A site that mixes exposed hydrophobic side chains with lysines and small or amide-bearing polar groups poses a chemical problem: a binder must cover the nonpolar surface without leaving buried polar atoms unpaired. The target here, bacterioferritin from Pseudomonadota, presented such a site on a mostly helical stretch near its C-terminus.

Target sequence: MKGDKKIIDILNALLAGELTAVDQYLIHGEMYADMGLNQLAEKSLHESDHERQHARAIIQRILFLEGKPDLSQREGLKIGKTVPDMLKSDLAVEYKVDGELKKAIAACEKAQDYVTREMLVVQLDDTEMDHAYFLEKQLKLIEMVGLENYQQSQMGSTPV

Starting minibinder sequence: SAEKRARNRREVRRMLSEFIRLYAENPTPEAEALYERFLDLAEEFVDDQDSDELFSQLQETFEQFLRLIQ

Predicted starting complex, target first:
């Protein structure tokens, strides 16, 4: 089915953001594991896989609309140096993706592409309630209990 | 109030610091369960630091842990 070029272009922009999140969560996940922060490592690696599922859904929709998937616009990663910096960097990615999803949902509504809109609403819910909410809570915990106590609380006994 | 929230934060930080120290010396399954419960309550508490109910549950969980390891 031939899709609207504006929708395909928006989906490619979102795809770039989602795959950036995949790689950033993967790298931060392995960094947390190397630091012995097994709880954070497990969560970050899980989020990497979840963002990959989002990227796959976007690719499949682009192909159905007879578009071409394109990552040429992808930006560089922002890898943190400390646990708070890694959490803040991940949260910044989630806020950027949240804003882009909202714009894309509005564009899908105008184009009457309700199937794309519905897919993106599901991804928006995940971005806000699953990803951003978790990261916000971790940063609040660091403020409340201090960084040393927070990091100790994330060591856990079970490796990812 | 801001004063109540500040007092509550200081007490939660104190309890968690002591919980971590004592748990490291007493890593039983029962102690782990209380530790995980305390952490779950602390996550809820970050968004409602005036809650007498959540603060009471944090204190009760820590007191249960102290009794367990005596």
């Amino acid at each position: 089915m031939k899709g609207d070029k504006k929708i395909i272009d928006i989906l490619n922009a979102l795809l770039a953001g989602e795959l950036t999140a995949v790689d950033q969560y993967l790298i931060h996940g392995e960094m947390y594991a190397d630091m012995g922060l097994n709880q954070l490592a497990e969560k970050s690696l899980h989020e990497s896989d979840h963002e990959r599922q989002h990227a796959r859904a976007i690719i499949q929709r682009i192909l159905f609309l007879e578009g071409k998937p394109d990552l040429s616009q992808r930006e560089g990663l922002k890898i943190g140096k400390t646990v708070p910096d890694m959490l803040k960097s991940d949260l910044a990615v989630e806020y950027k993706v949240d804003g882009e999803l909202k714009k894309a949902i509005a564009a899908c509504e105008k184009a009457q592409d309700y199937v794309t809109r519905e897919m993106l609403v599901v991804q928006l819910d995940d971005t806000e309630m699953d990803h951003a909410y978790f990261l916000e809570k971790q940063l609040k915990l660091i403020e409340m209990v201090g960084l040393e106590n927070y990091q100790q609380s994330q060591m856990g006994s079970t490796p990812v | 109030s801001a004063e109540k929230r500040a007092r509550n934060r200081r007490e939660v930080r104190r309890m968690l610091s002591e919980f971590i120290r004592l748990y490291a010396e007493n890593p039983t399954p029962e102690a782990e369960a209380l530790y995980e419960r305390f952490l779950d309550l602390a996550e809820e508490f970050v968004d409602d630091q005036d809650s007498d109910e959540l603060f009471s549950q944090l204190q009760e969980t820590f007191e249960q842990f102290l009794r367990l390891i005596q």

All structures, and all judgments of stronger, weaker or unchanged binding, were computed rather than measured. The 70-residue binder initially met the target through Arg9, Arg13, Leu16 and Ile20 on helix 1, and Leu39, Glu43, Phe45, Val46 and Asp47 on helix 2. Each variant was made from, and compared with, the best design so far, called the parent sequence.

## Variant 1

Leu39→His with Glu43→Leu, both on helix 2, came out far behind in the prediction. Leu39 had rested against target Ser153, and Glu43 had made a backbone hydrogen bond to target Lys137. The variant could not be placed reliably on the target, and neither edit could be singled out.

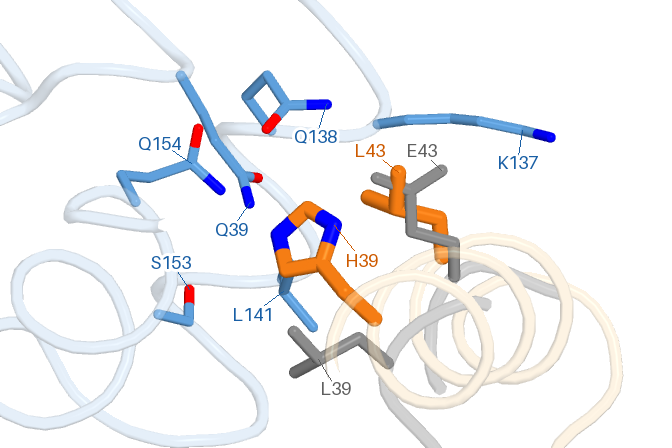
Leu39→His and Glu43→Leu near target Lys137, Leu141 and Ser153, with old side chains gray, new ones orange and target residues blue. The close-ups each come from a single predicted structure, whose polar contacts are dashed; the text counts only contacts that most of the models share.

## Variant 2

Phe45→Arg on helix 2 was predicted to be very harmful. The aromatic ring had lain against target Met144, and with arginine no dependable binding geometry emerged. A charged side chain was probably a poor partner for the nonpolar methionine.

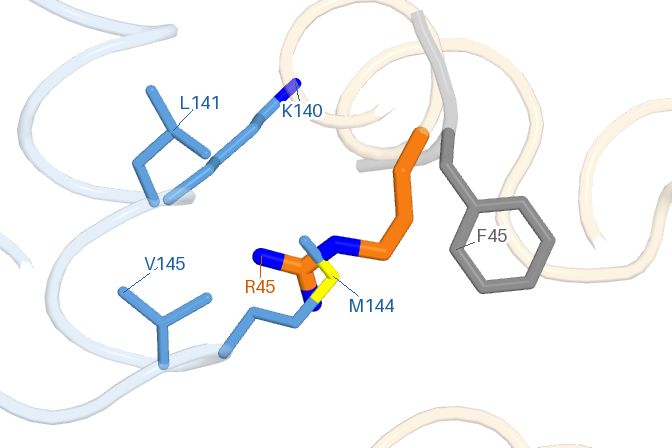
Phe45→Arg laid onto the earlier design's pose, beside target Leu141, Met144 and Val145.

## Variant 3

Combining Arg13→Gly on helix 1 with Leu39→Tyr on helix 2 underperformed severely in silico. Arg13 had hydrogen-bonded to the target backbone at Glu143 and Met144 and leaned on Val145, while Leu39 had met target Ser153. No convincing complex was obtained. Glycine may have weakened the helix as well as removing those bonds, or tyrosine may have been too bulky.

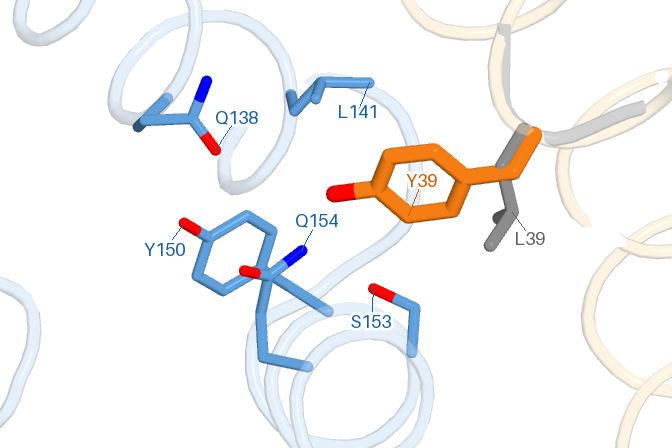
Leu39→Tyr laid onto the earlier design's pose, near target Leu141, Tyr150 and Ser153.

## Variant 4

Leu16→Phe with Ala24→Arg, both on helix 1, came out ahead in the prediction, and the pair was carried forward. Phe16 kept leucine's contacts with target Val145 and Asn149 and also reached Ser153. Arg24 grazed target Gln152 and Met155, where alanine had no consistent partner, and binder Val12 gained contact with target Met144. The larger ring plausibly covered the surface better, although the edits were not tested separately.

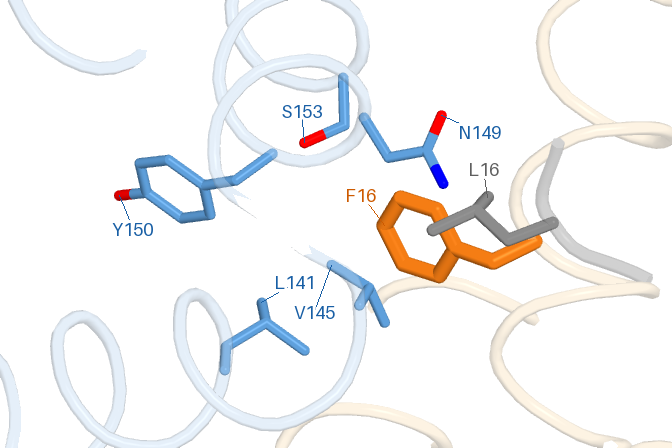
Leu16→Phe beside target Val145, Asn149 and Ser153.

## Variant 5

Together, Arg9→Met and Ile20→His on helix 1 were predicted to be strongly harmful. In the parent sequence, Arg9 had lain along target Met144, and Ile20 against target Asn149 and Gln152. The variant's position on the target was too uncertain for contacts to explain the result.

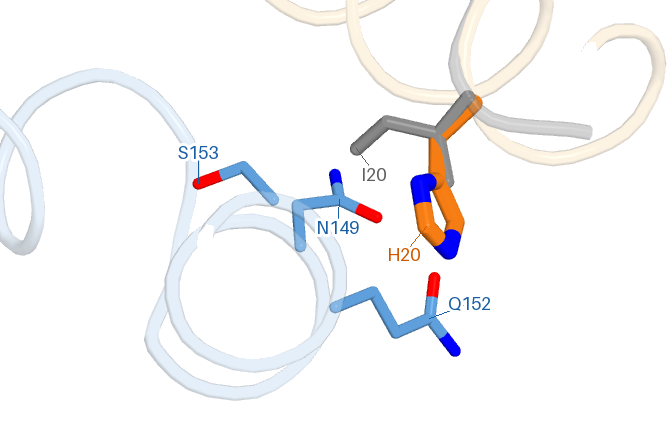
Ile20→His near target Asn149, Gln152 and Ser153.

## Variant 6

The helix 1 pair Arg13→Leu and Ile20→Leu underperformed in silico. Leu13 still touched target Val145 but could not reproduce arginine's hydrogen bonds to the target backbone. Leu20 added target Ser153 to isoleucine's contacts, and binder Ser17 and Tyr35 gained hydrogen bonds to target Asn149 and the Ser153 backbone, respectively. Losing the Arg13 bonds may have outweighed these gains.

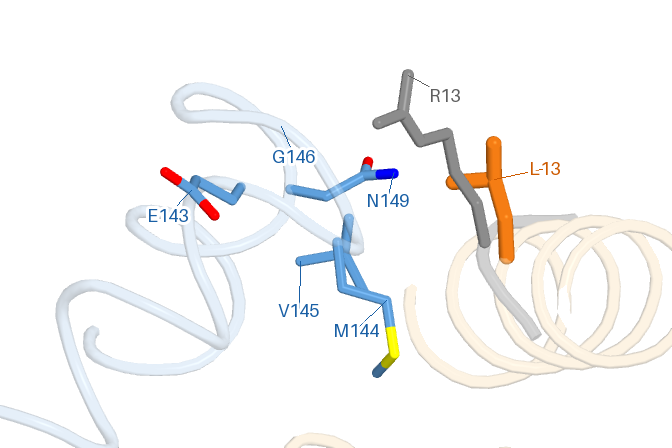
Arg13→Leu beside target Glu143, Met144 and Val145.

## Variant 7

Ile20→Asn on helix 1 was predicted to be helpful and entered the parent sequence. Isoleucine had simply rested on target Asn149 and Gln152. Asparagine kept the Gln152 contact and hydrogen-bonded to the side chain and backbone of Asn149. Binder Ser17 also bonded to Asn149, and binder Tyr35 settled against target Ser153. An amide, able to donate and accept hydrogen bonds, apparently suited this polar patch better than a hydrocarbon.

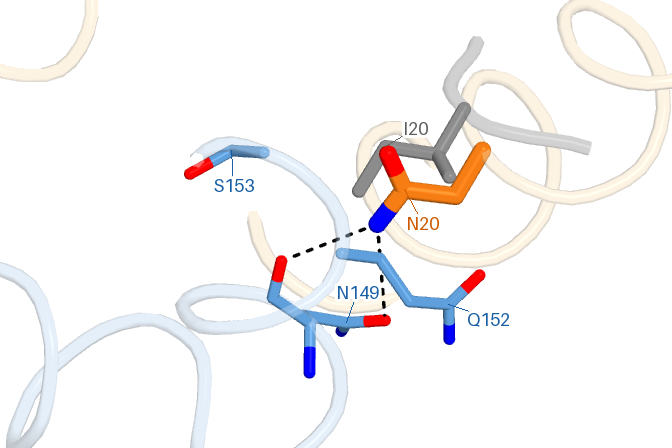
Ile20→Asn with target Asn149, Gln152 and Ser153.

## Variant 8

With Phe16→Leu and Asn20→Leu on helix 1, the design fell far behind in the prediction. Leu16 no longer reached target Ser153. Leu20 touched target Asn149 and Gln152 without hydrogen bonding, and binder Ser17 also lost its bond to Asn149. Reduced coverage and lost polar pairing could each have contributed.

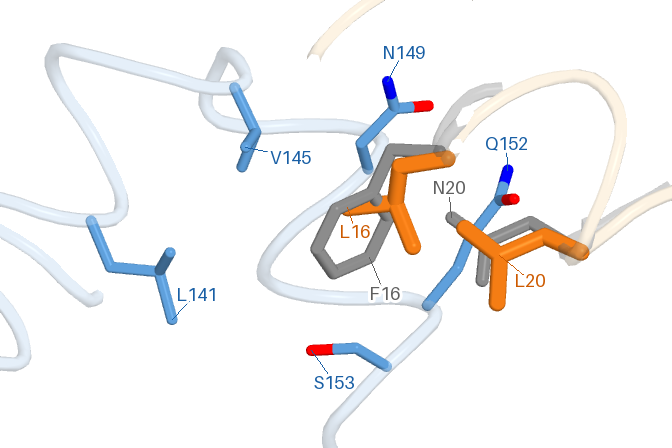
Phe16→Leu and Asn20→Leu near target Val145, Asn149, Gln152 and Ser153.

## Variant 9

Ala42→Leu with Glu43→Asp, on helix 2, outperformed the parent sequence in silico, and both edits were kept. Ala42 had only skimmed target Leu141 and Met144, whereas leucine sat against Met144 and Val145. Asp43 preserved the backbone hydrogen bond to target Lys137, which binder Val46 now also touched. Fuller hydrophobic packing was a plausible cause, but neither edit was isolated.

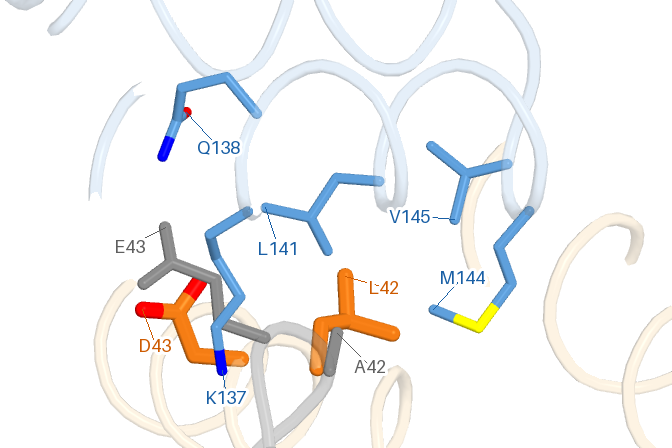
Ala42→Leu and Glu43→Asp beside target Lys137, Leu141, Met144 and Val145.

## Variant 10

Arg13→Gln on helix 1 and Tyr35→Trp on helix 2 were jointly predicted to be very harmful. Gln13 bonded to the target backbone at Met144 but lost Glu143 and Val145, while Trp35 firmed up a marginal contact with target Ser153. Binder Ser17 and Asn20 lost their hydrogen bonds to target Asn149, and binder Leu39 left Ser153. New contacts, including a bond from binder Arg9 to the Glu143 backbone, apparently did not compensate.

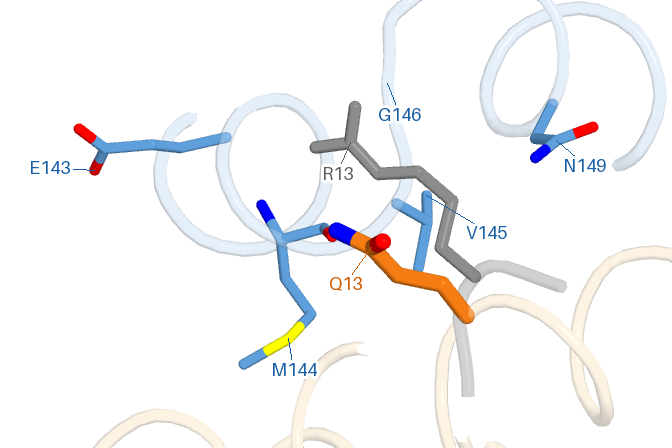
Arg13→Gln near target Glu143, Met144 and Val145.

## Variant 11

Val46→Tyr on helix 2 underperformed by a wide margin in silico. Valine had nestled among target Lys137, Lys140, Leu141 and Met144, and the variant yielded no trustworthy bound arrangement. The space probably could not accommodate a large phenolic ring.

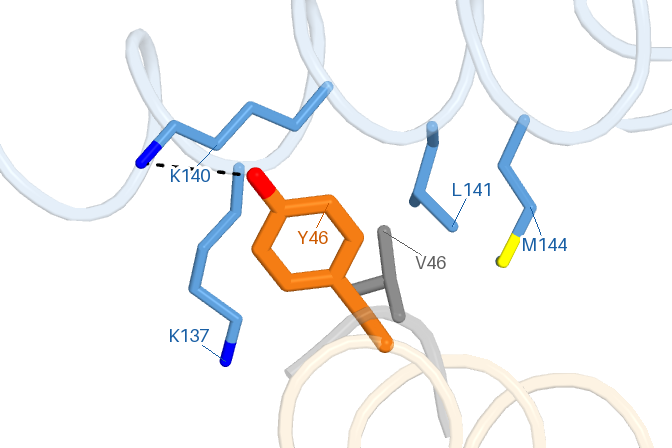
Val46→Tyr among target Lys137, Lys140, Leu141 and Met144.

## Variant 12

The prediction put Asn20→Met, on helix 1, far behind the parent sequence. Methionine lay against target Gln152 and Ser153 but gave up the hydrogen bond to Asn149, and binder Leu39 lost its contact with Ser153. This single edit suggested that polar pairing mattered more at position 20 than nonpolar bulk.

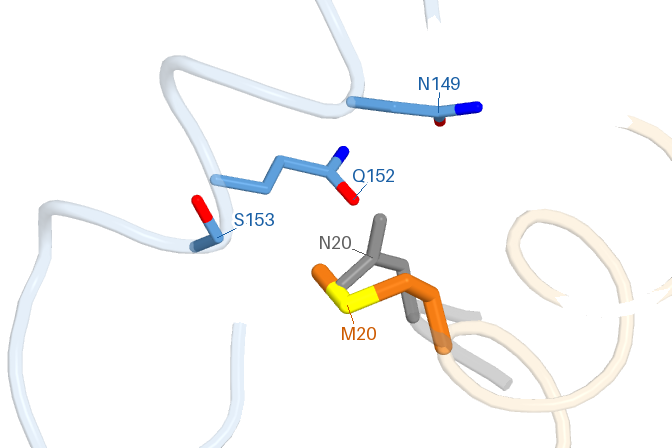
Asn20→Met beside target Asn149, Gln152 and Ser153.

## Variant 13

Glu32→His with Val46→Gln, both on helix 2, was predicted to be highly harmful. His32 made fuller contact with target Ser157. Gln46 retained valine's neighbors and added hydrogen bonds to the target backbone at Lys137 and Leu141, while binder Asp43 exchanged its backbone bond to Lys137 for a salt bridge. These contacts did not explain the outcome, though burying a polar amide in valine's place may have been costly.

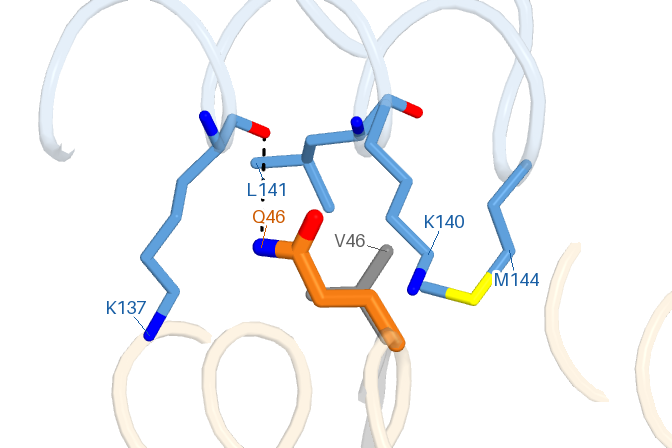
Val46→Gln with target Lys137, Lys140, Leu141 and Met144.

## Variant 14

Asn20→Ile and Arg24→Ala, which restored starting residues on helix 1, greatly underperformed in silico. In the parent sequence, Arg24 had by then formed hydrogen bonds to the side chain and backbone of target Gln152 and rested on Met155. Alanine kept none of this, and Ile20 could not bond to target Asn149. Binder Leu39 and Leu42 also lost their packing, suggesting that the disturbance extended to helix 2.

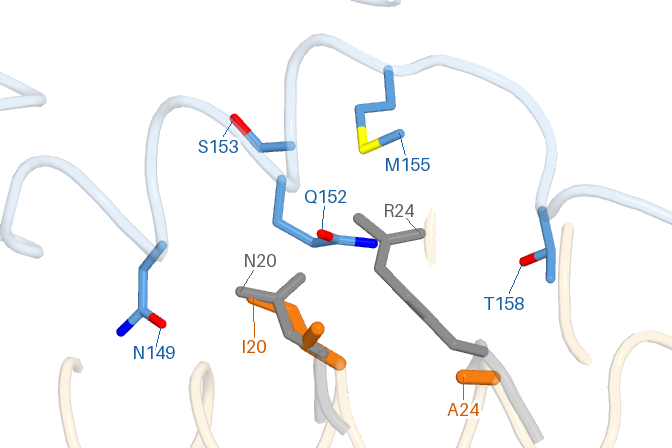
Asn20→Ile and Arg24→Ala near target Asn149, Gln152 and Met155.

## Variant 15

Pairing Phe16→Tyr on helix 1 with Val46→Ser on helix 2 left the design far behind in the prediction. Tyr16 kept the ring's contacts and added a hydrogen bond to target Ser153, but Ser46 merely brushed target Lys140 and Met144. Binder Asp43 gained a salt bridge to Lys140, while binder Ser17 and Asn20 lost their bonds to target Asn149. Either the lost valine packing or the disturbed polar patch could have been responsible.

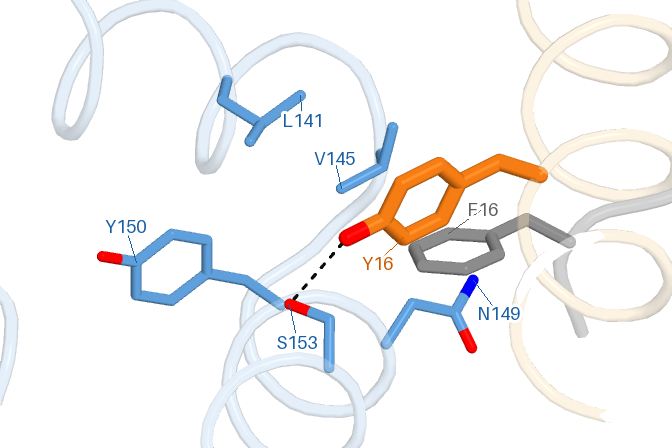
Phe16→Tyr beside target Val145, Asn149 and Ser153.

## Variant 16

Arg9→Asp on helix 1 was predicted to be harmful. Arginine had lain along target Met144, which aspartate scarcely reached, and binder Leu42 lost contact with the same residue. Arginine's long aliphatic stem probably gave the methionine cover that a short carboxylate could not.

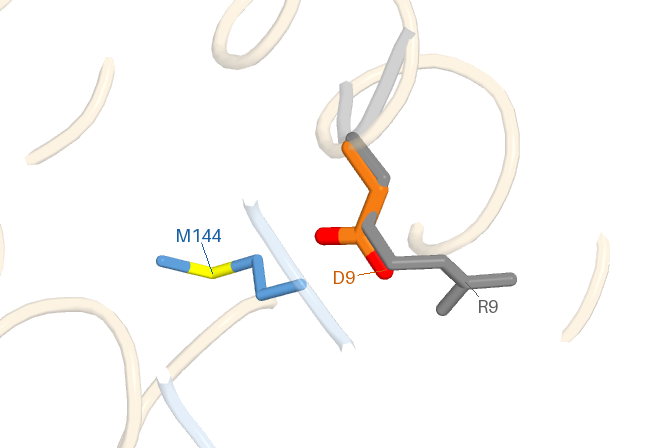
Arg9→Asp next to target Met144.

## Variant 17

Asp47→Glu on helix 2 was predicted to be harmless, performing about as well as the parent sequence, which was retained. Aspartate had formed salt bridges with target Lys137 and Lys140. Glutamate kept only the latter, and binder Asp43 lost its backbone bond to Lys137. These flexible lysines seemed to tolerate some rearrangement of the nearby acids.

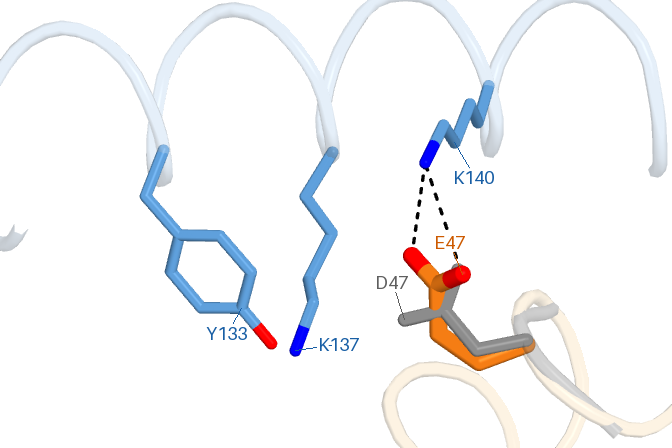
Asp47→Glu near target Tyr133, Lys137 and Lys140.

## The final design and what the target favors

Variant 9 was the best design overall. Carrying Leu16→Phe, Ile20→Asn, Ala24→Arg, Ala42→Leu and Glu43→Asp, it came out far ahead of the start in the prediction, with a confidently modelled interface.

Final sequence: SAEKRARNRREVRRMFSEFNRLYRENPTPEAEALYERFLDLLDEFVDDQDSDELFSQLQETFEQFLRLIQ

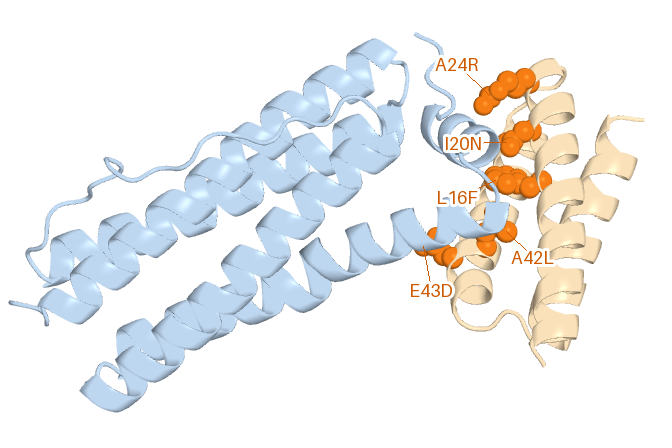
The whole final complex, with the target pale blue, the binder pale orange and side chains that differ from the start as orange spheres.

The predictions favored nonpolar cover over target Leu141, Met144 and Val145. The binder supplied it through a compact valine at 46, phenylalanines at 16 and 45, leucine at 42 and the long stem of Arg9, with Leu39 against target Ser153 nearby. Around this core they favored matched polar groups: binder Arg13 for the target backbone at Glu143 and Met144, Asn20 and Ser17 for target Asn149, Arg24 for target Gln152, and either acid at 47 for the target lysines. The evidence was most direct at binder positions 9, 20, 45, 46 and 47, which were edited alone, and elsewhere rested on paired edits or contacts.

The predictions disfavored a short acid at binder position 9, a hydrophobic residue at 20, arginine at 45 and a large ring at 46. Paired edits also cautioned against polar residues at 46 and against replacing Arg13 or Leu39. Added hydrogen bonds did not by themselves ensure better predicted binding, and appeared most useful where the target surface was already polar.